The target was the Spo0E-like sporulation regulatory protein from Bacilli.

Target sequence: MLGLLVSEREVKEIEYLIKRELEEILFDIEDSRIDSVVKDTMQQRYRVLYQLFRRIASHQDVLRYLPRDKLY

Starting nanobody, numbered sequentially along the chain: EVQLVESGGGLVKPGGSLRLSCAASGRTFSEYTYAWFRQAPGKEREFVSAISQFGRTLYADSVKGRFTISRDNAKNSLYLQMNSLRAEDTAVYYCAATRNGFIKKSEDTFEYWGQGTLVTVSS

In silico complex, binder last:
């Protein structure tokens, strides 16, 4: 377990970067050319990023990106 | 709440080009994901293209390389540039919007819809 001390401005930047990456994964998963093994890796990565995201994101955004099903 | 109005439809010959526009009214245009869908007579409405708030794009295989989706957050407008048009592209084209979240090639994921604009590709 590692700790990181961040400023409020740094938290906003981290939130933006994670949100962008979550959307990138969701769009990539919809790409029919991507292999199922690669999609499984993306889904695992999404879950890790989402857990970090929910610690800093707004309640509205936490609900919007909640992984409800298998992503593909 | 978002209101969407398509324009730019019309009659065009095979091989021609057409540019569709979708004007969005309402708050927070920049926070939405937008898409184009189309419905040919007697067929189910199908996905054409989508663009995220960060500029990531998706295309249906049937239009990839011929159609280009874009957005202009300053003008609250969504565009679809259609090149190398074919008879099978004849349809009513709809713009659609959803706030952030799950993005799928399914109409079920889109909350707001325009009335549609007719595109006819014919000799």
């Amino acid at each position: 377990m590692l700790g990181l001390l961040v400023s409020e401005r740094e938290v906003k930047e981290i939130e933006y970067l994670i949100k962008r990456e979550l959307e990138e994964i969701l769009f990539d998963i919809e790409d029919s050319r991507i292999d199922s093994v690669v999609k499984d890796t993306m889904q695992q990565r999404y879950r890790v990023l989402y857990q970090l995201f929910r610690r800093i994101a707004s309640h509205q955004d936490v609900l919007r990106y909640l992984p409800r099903d298998k992503l593909y | 709440e978002v209101q969407l109005v398509e324009s730019g439809g019309g009659l065009v010959k095979p091989g021609g080009s057409l540019r569709l526009s979708c004007a969005a009214s309402g708050r927070t245009f920049s926070e939405y994901t937008y898409a184009w869908f189309r419905q040919a007579p007697g067929k189910e409405r199908e996905f054409v293209s989508a663009i995220s708030q960060f500029g990531r794009t998706l295309y249906a295989d049937s239009v990839k390389g011929r159609f280009t989706i874009s957005r202009d957050n300053a003008k609250n407008s969504l565009y679809l540039q259609m090149n190398s048009l074919r008879a099978e592209d004849t349809a009513v084209y709809y713009c659609a919007a959803t706030r952030n979240g799950f993005i799928k090639k399914s109409e079920d994921t889109f909350e707001y819809w325009g009335q549609g604009t007719l595109v006819t590709v014919s000799s």

All structures and binding effects described here were computed predictions, not measurements.

## Mutant 1: K104H

K104H, in CDR3, left the modelled interface about as good as that of the starting design. The lysine had rested against target E30, but the mutant could not be placed reliably, so the histidine's contacts were unknown. The starting design remained the current lead.

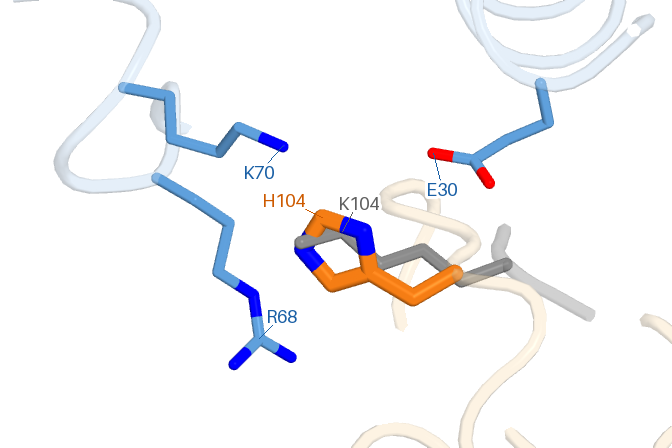
K104H near target E30, R68 and K70, with the old side chain in gray, the new one in orange and target residues in blue. These views use one predicted model apiece and draw its polar contacts as dashes; the text follows the consensus of the predictions, so the two can differ.

## Mutant 2: L58K

The predicted effect of L58K, in CDR2, was negative, and the substitution was dropped. The leucine had lain against target F27 and E30. Lysine might have paired with the glutamate, but no dependable binding mode emerged. A charged group was probably a poor replacement for the nonpolar surface beside the F27 ring.

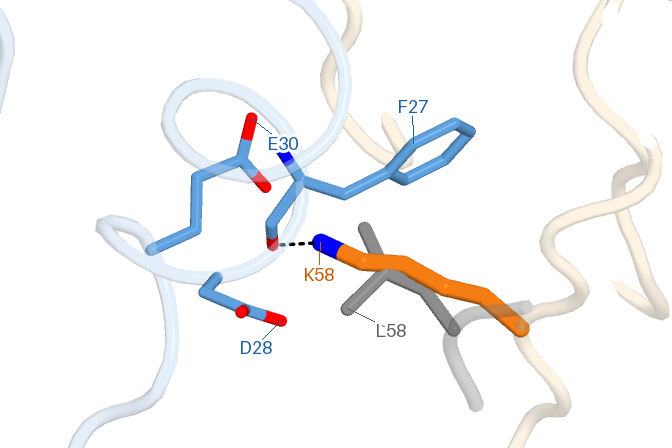
L58K beside target F27, D28 and E30.

## Mutant 3: F54E

With F54E, also in CDR2, the modelled interface deteriorated, so phenylalanine stayed. Its ring had covered a helical patch formed by target Y16, K19, R20 and E23. The mutant's placement was uncertain, but any attraction between glutamate and the basic residues there apparently could not make up for the lost packing.

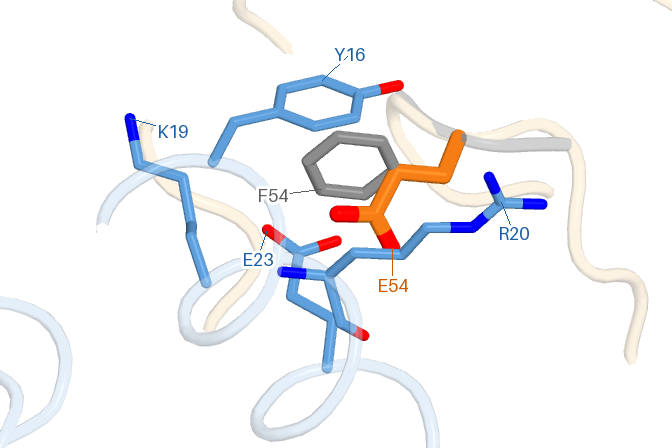
F54E laid onto the earlier design's pose, with target Y16, K19, R20 and E23.

## Mutant 4: F54A+G101I

F54A+G101I was expected to hurt binding and was not kept. Alanine removed the ring from the target's Y16 patch, while isoleucine added bulk in CDR3, where glycine had only grazed target L26, R64 and Y65. With no trustworthy model of the complex and neither substitution tested alone, the loss could not be apportioned.

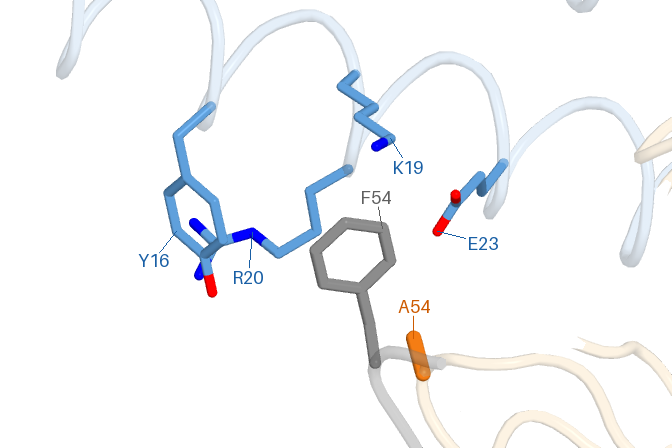
F54A with target Y16, K19, R20 and E23.

## Mutant 5: R99T

R99T, in CDR3, improved the modelled interface and gave a new current lead. The arginine had sat close to target R64, putting positive charges side by side. With threonine, this position made a backbone hydrogen bond to R64 instead. Relief of repulsion was the likely benefit, and it came despite costs elsewhere: binder K104 now lay near the like-charged target R68, and binder K105 lost its hydrogen bond to the backbone of target E30.

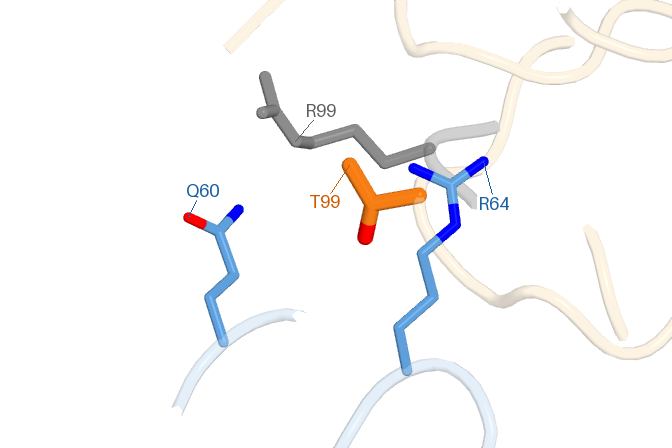
R99T near target Q60 and R64.

## Mutant 6: F54N+R56F

F54N+R56F had a strongly negative predicted effect and was set aside. Binder R56 had lain against target E24 and F27 and formed salt bridges with E24 and D28, which phenylalanine could not reproduce. Asparagine, meanwhile, offered a small polar group where binder F54 had covered the helix. The complex was poorly defined, and either loss could have mattered.

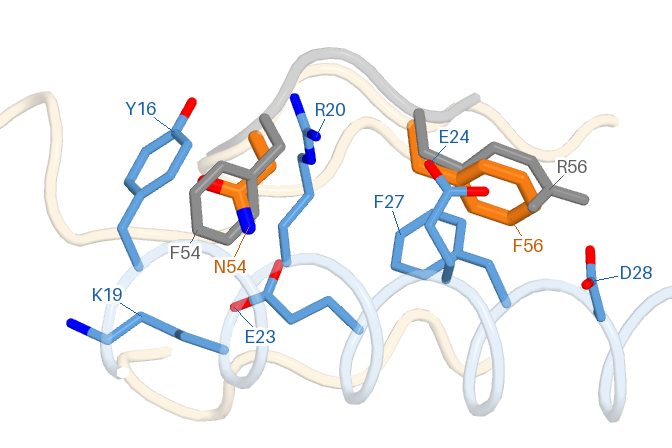
F54N+R56F superimposed on the earlier design's pose, with target Y16, K19, R20, E23, E24, F27 and D28.

## Mutant 7: F54Y

The modelled interface deteriorated sharply with F54Y, leaving the current lead unchanged. Tyrosine added only a hydroxyl to the ring that had met target Y16, K19, R20 and E23, yet the binder no longer docked convincingly. Aromatic character was evidently not enough, perhaps because the site could not accommodate a longer, polar tip.

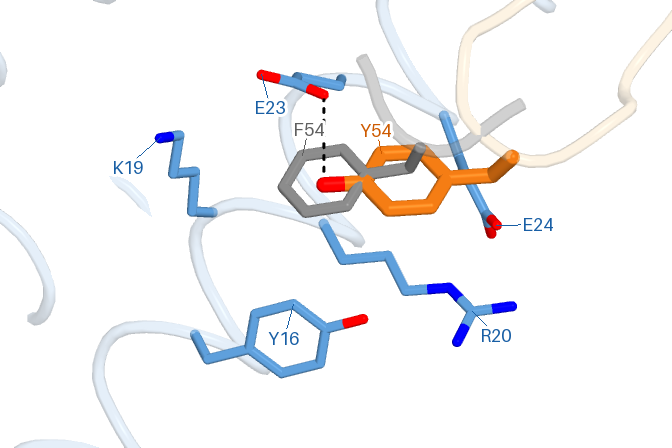
F54Y among target Y16, K19, R20, E23 and E24.

## Mutant 8: K104I

K104I was expected to help greatly, and it joined R99T in the current lead. The lysine had touched target E30 while sitting near target R68. Isoleucine instead packed against target F27 and made a backbone hydrogen bond to E30. Next to it, binder K105 regained its packing and hydrogen bond to the E30 backbone, although binder I103 lost contact with F27.

Removing a repulsive charge and supplying an aliphatic partner for F27 probably worked together. The neutral result with histidine, albeit in an earlier background, suggested that simply removing lysine was not sufficient.

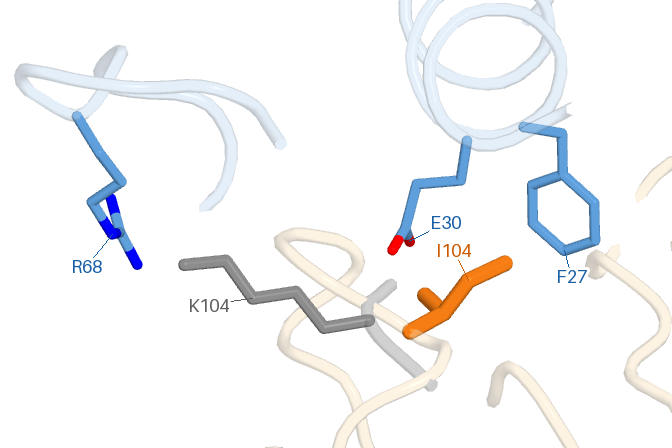
K104I with target F27, E30 and R68.

## Mutant 9: S52G+F54M

For the CDR2 pair S52G+F54M, the predicted effect was negative, and neither was carried forward. Methionine reached the same target residues as phenylalanine, and binder residues 53 to 56 gained backbone hydrogen bonds to target E23. However, glycine scarcely reached target F27, where serine had packed. Binder T33 also left F27, binder Q53 lost its side-chain bond to E23, and binder E31 lost its backbone bond to target R64. The loop seemed to have settled less favorably, through either substitution or both.

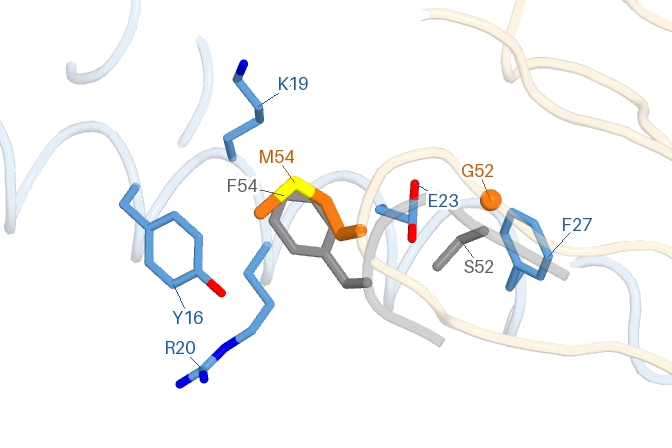
S52G+F54M with target Y16, K19, R20, E23 and F27.

## Mutant 10: A50M

A50M, in CDR2, was expected to hurt badly and was discarded. Alanine had touched target F27, and methionine extended to target E30 as well. CDR3 gained some contacts, including a backbone hydrogen bond between binder G101 and target R64, but binder F102 lost its packing against target L26, Y46 and Y65. The larger side chain may have shifted the interface enough to unseat that ring.

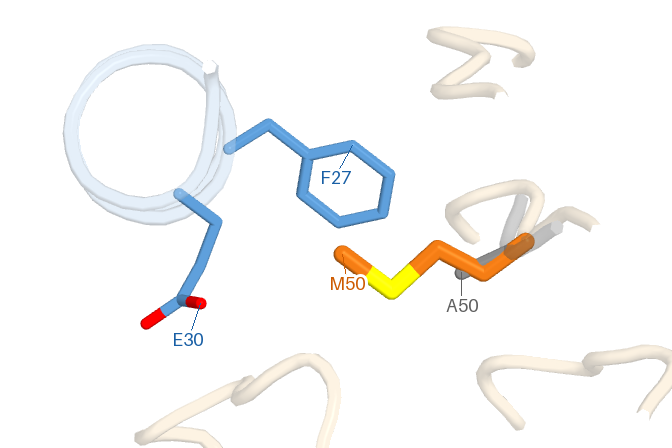
A50M beside target F27 and E30.

## Mutant 11: F102Y+D108E

With F102Y+D108E, both in CDR3, the modelled interface deteriorated markedly, and the current lead stood. Binder F102 had nestled among target L26, Y46, Y65, P67, R68 and L71. Tyrosine kept much of this packing but traded that against Y46 and Y65 for hydrogen bonds to Y46 and the backbone of target Y65 and L66. Those bonds may not have repaid the cost of burying a hydroxyl. Binder position 108 made no steady target contact in either form, so F102Y was the likelier cause, though it was not tested alone.

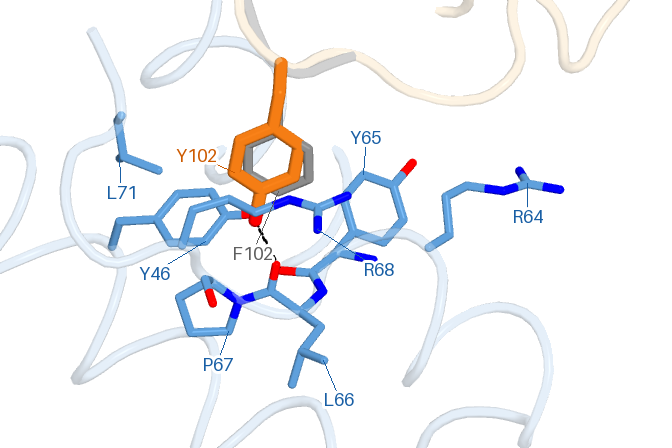
F102Y among target Y46, Y65, L66, P67, R68 and L71.

## Mutant 12: F54L

The predicted effect of F54L was strongly negative, and phenylalanine was retained. Leucine preserved hydrophobicity, but the mutant found no well-defined position on the target. The patch of target Y16, K19, R20 and E23 seemed to favor a broad, flat ring over a shorter, branched side chain.

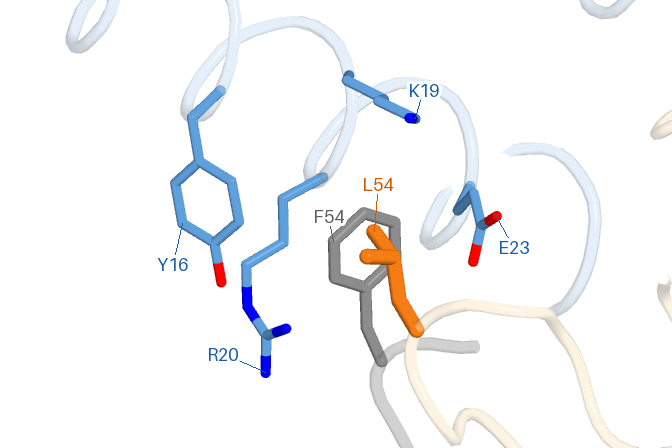
F54L with target Y16, K19, R20 and E23.

## Mutant 13: G101V+F110Y

G101V+F110Y, in CDR3, had a positive predicted effect, and both substitutions entered the current lead. Glycine had only brushed target L26, whereas valine packed against target E23, L26 and Y65. In CDR1, binder E31 gained a salt bridge to target K19, though it also approached the like-charged target D61. Binder position 110 had no persistent target contact before or after. Valine filling a gap was therefore the simplest explanation, but an indirect contribution from Y110 could not be excluded.

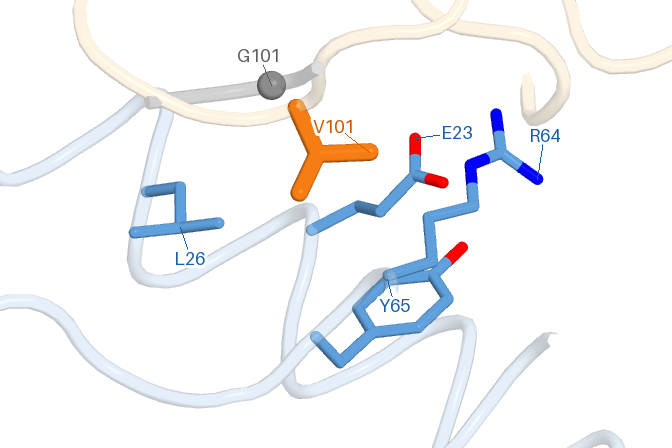
G101V near target E23, L26, R64 and Y65.

## Mutant 14: F102G

F102G was expected to hurt and was not adopted. The ring had occupied a pocket lined by target L26, Y46, Y65 to R68, and L71, while glycine merely skimmed target L26 and E30. Binder V101 also lost touch with target E23. New packing of binder T99 on target R64 and binder I104 on target E30 apparently did not compensate for the emptied pocket.

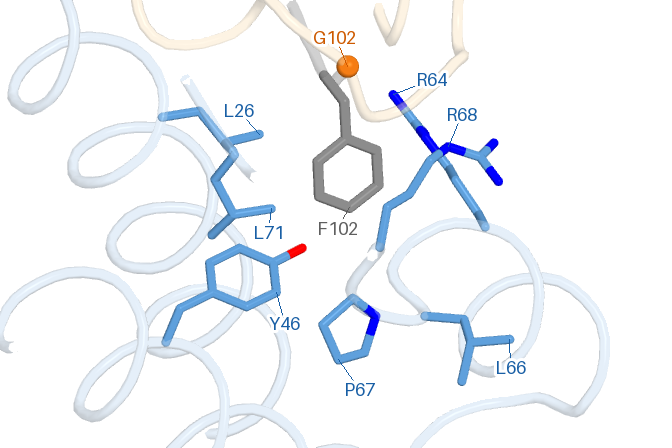
F102G with target L26, Y46, L66, P67, R68 and L71.

## Mutant 15: T99E

The predicted effect of T99E was essentially neutral, so threonine stayed. Both residues made a backbone hydrogen bond to target R64, and glutamate formed no salt bridge with it. This fitted the idea that the earlier gain came from removing arginine rather than from anything particular to threonine.

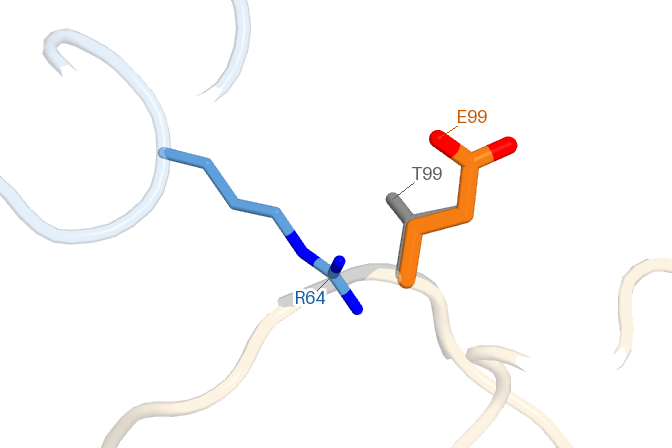
T99E beside target R64.

## Mutant 16: F54D

With F54D, the modelled interface deteriorated severely, and the current lead was kept. No reliable arrangement of the complex was obtained. Aspartate was presumably too short and polar to replace the ring across target Y16, K19, R20 and E23, and it may also have been repelled by E23.

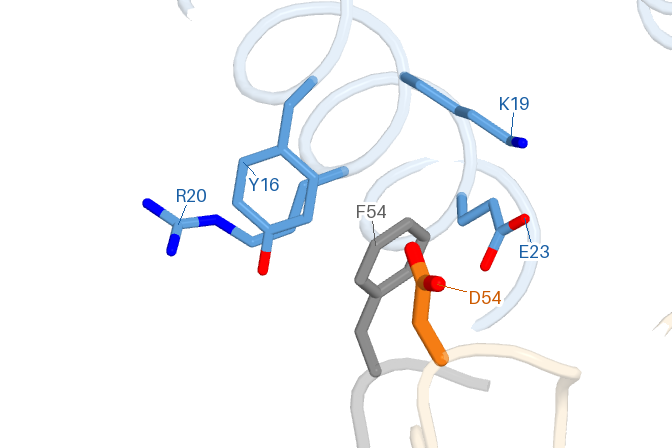
F54D with target Y16, K19, R20 and E23.

## The overall design and the target's preferences

The best design was R99T+G101V+K104I+F110Y. Its interface was confidently modelled and was predicted to be far better than that of the start.

Final sequence: EVQLVESGGGLVKPGGSLRLSCAASGRTFSEYTYAWFRQAPGKEREFVSAISQFGRTLYADSVKGRFTISRDNAKNSLYLQMNSLRAEDTAVYYCAATTNVFIIKSEDTYEYWGQGTLVTVSS

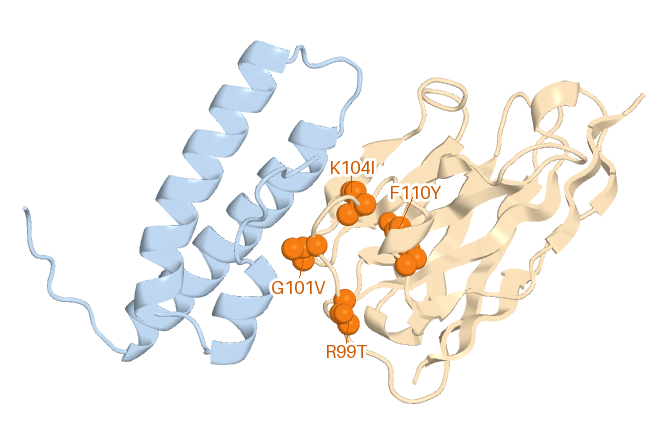
The whole final complex, with the target in pale blue, the binder in pale orange and side chains that differ from the start as orange spheres.

The predictions favored an interface carried by binder F54, against the helix bearing target Y16 to E23, and binder F102, in the pocket between target L26, Y46 and Y65 to L71. Every mutant that replaced either phenylalanine fared worse, even with tyrosine, although several carried a second substitution.

Around target F27, the models preferred a small residue at binder position 50 and aliphatic side chains at 58 and 104. They also retained the salt bridges from binder R56 to target E24 and D28, and the hydrogen bonds from binder K105 to target E30. Valine appeared to suit binder position 101, with the caveat that it came alongside F110Y, while position 99 accepted threonine or glutamate.

The features to avoid, on these predictions, were positive charge facing target R64 or R68, lysine at binder position 58, bulk at 50, and smaller or more polar replacements at 54 and 102.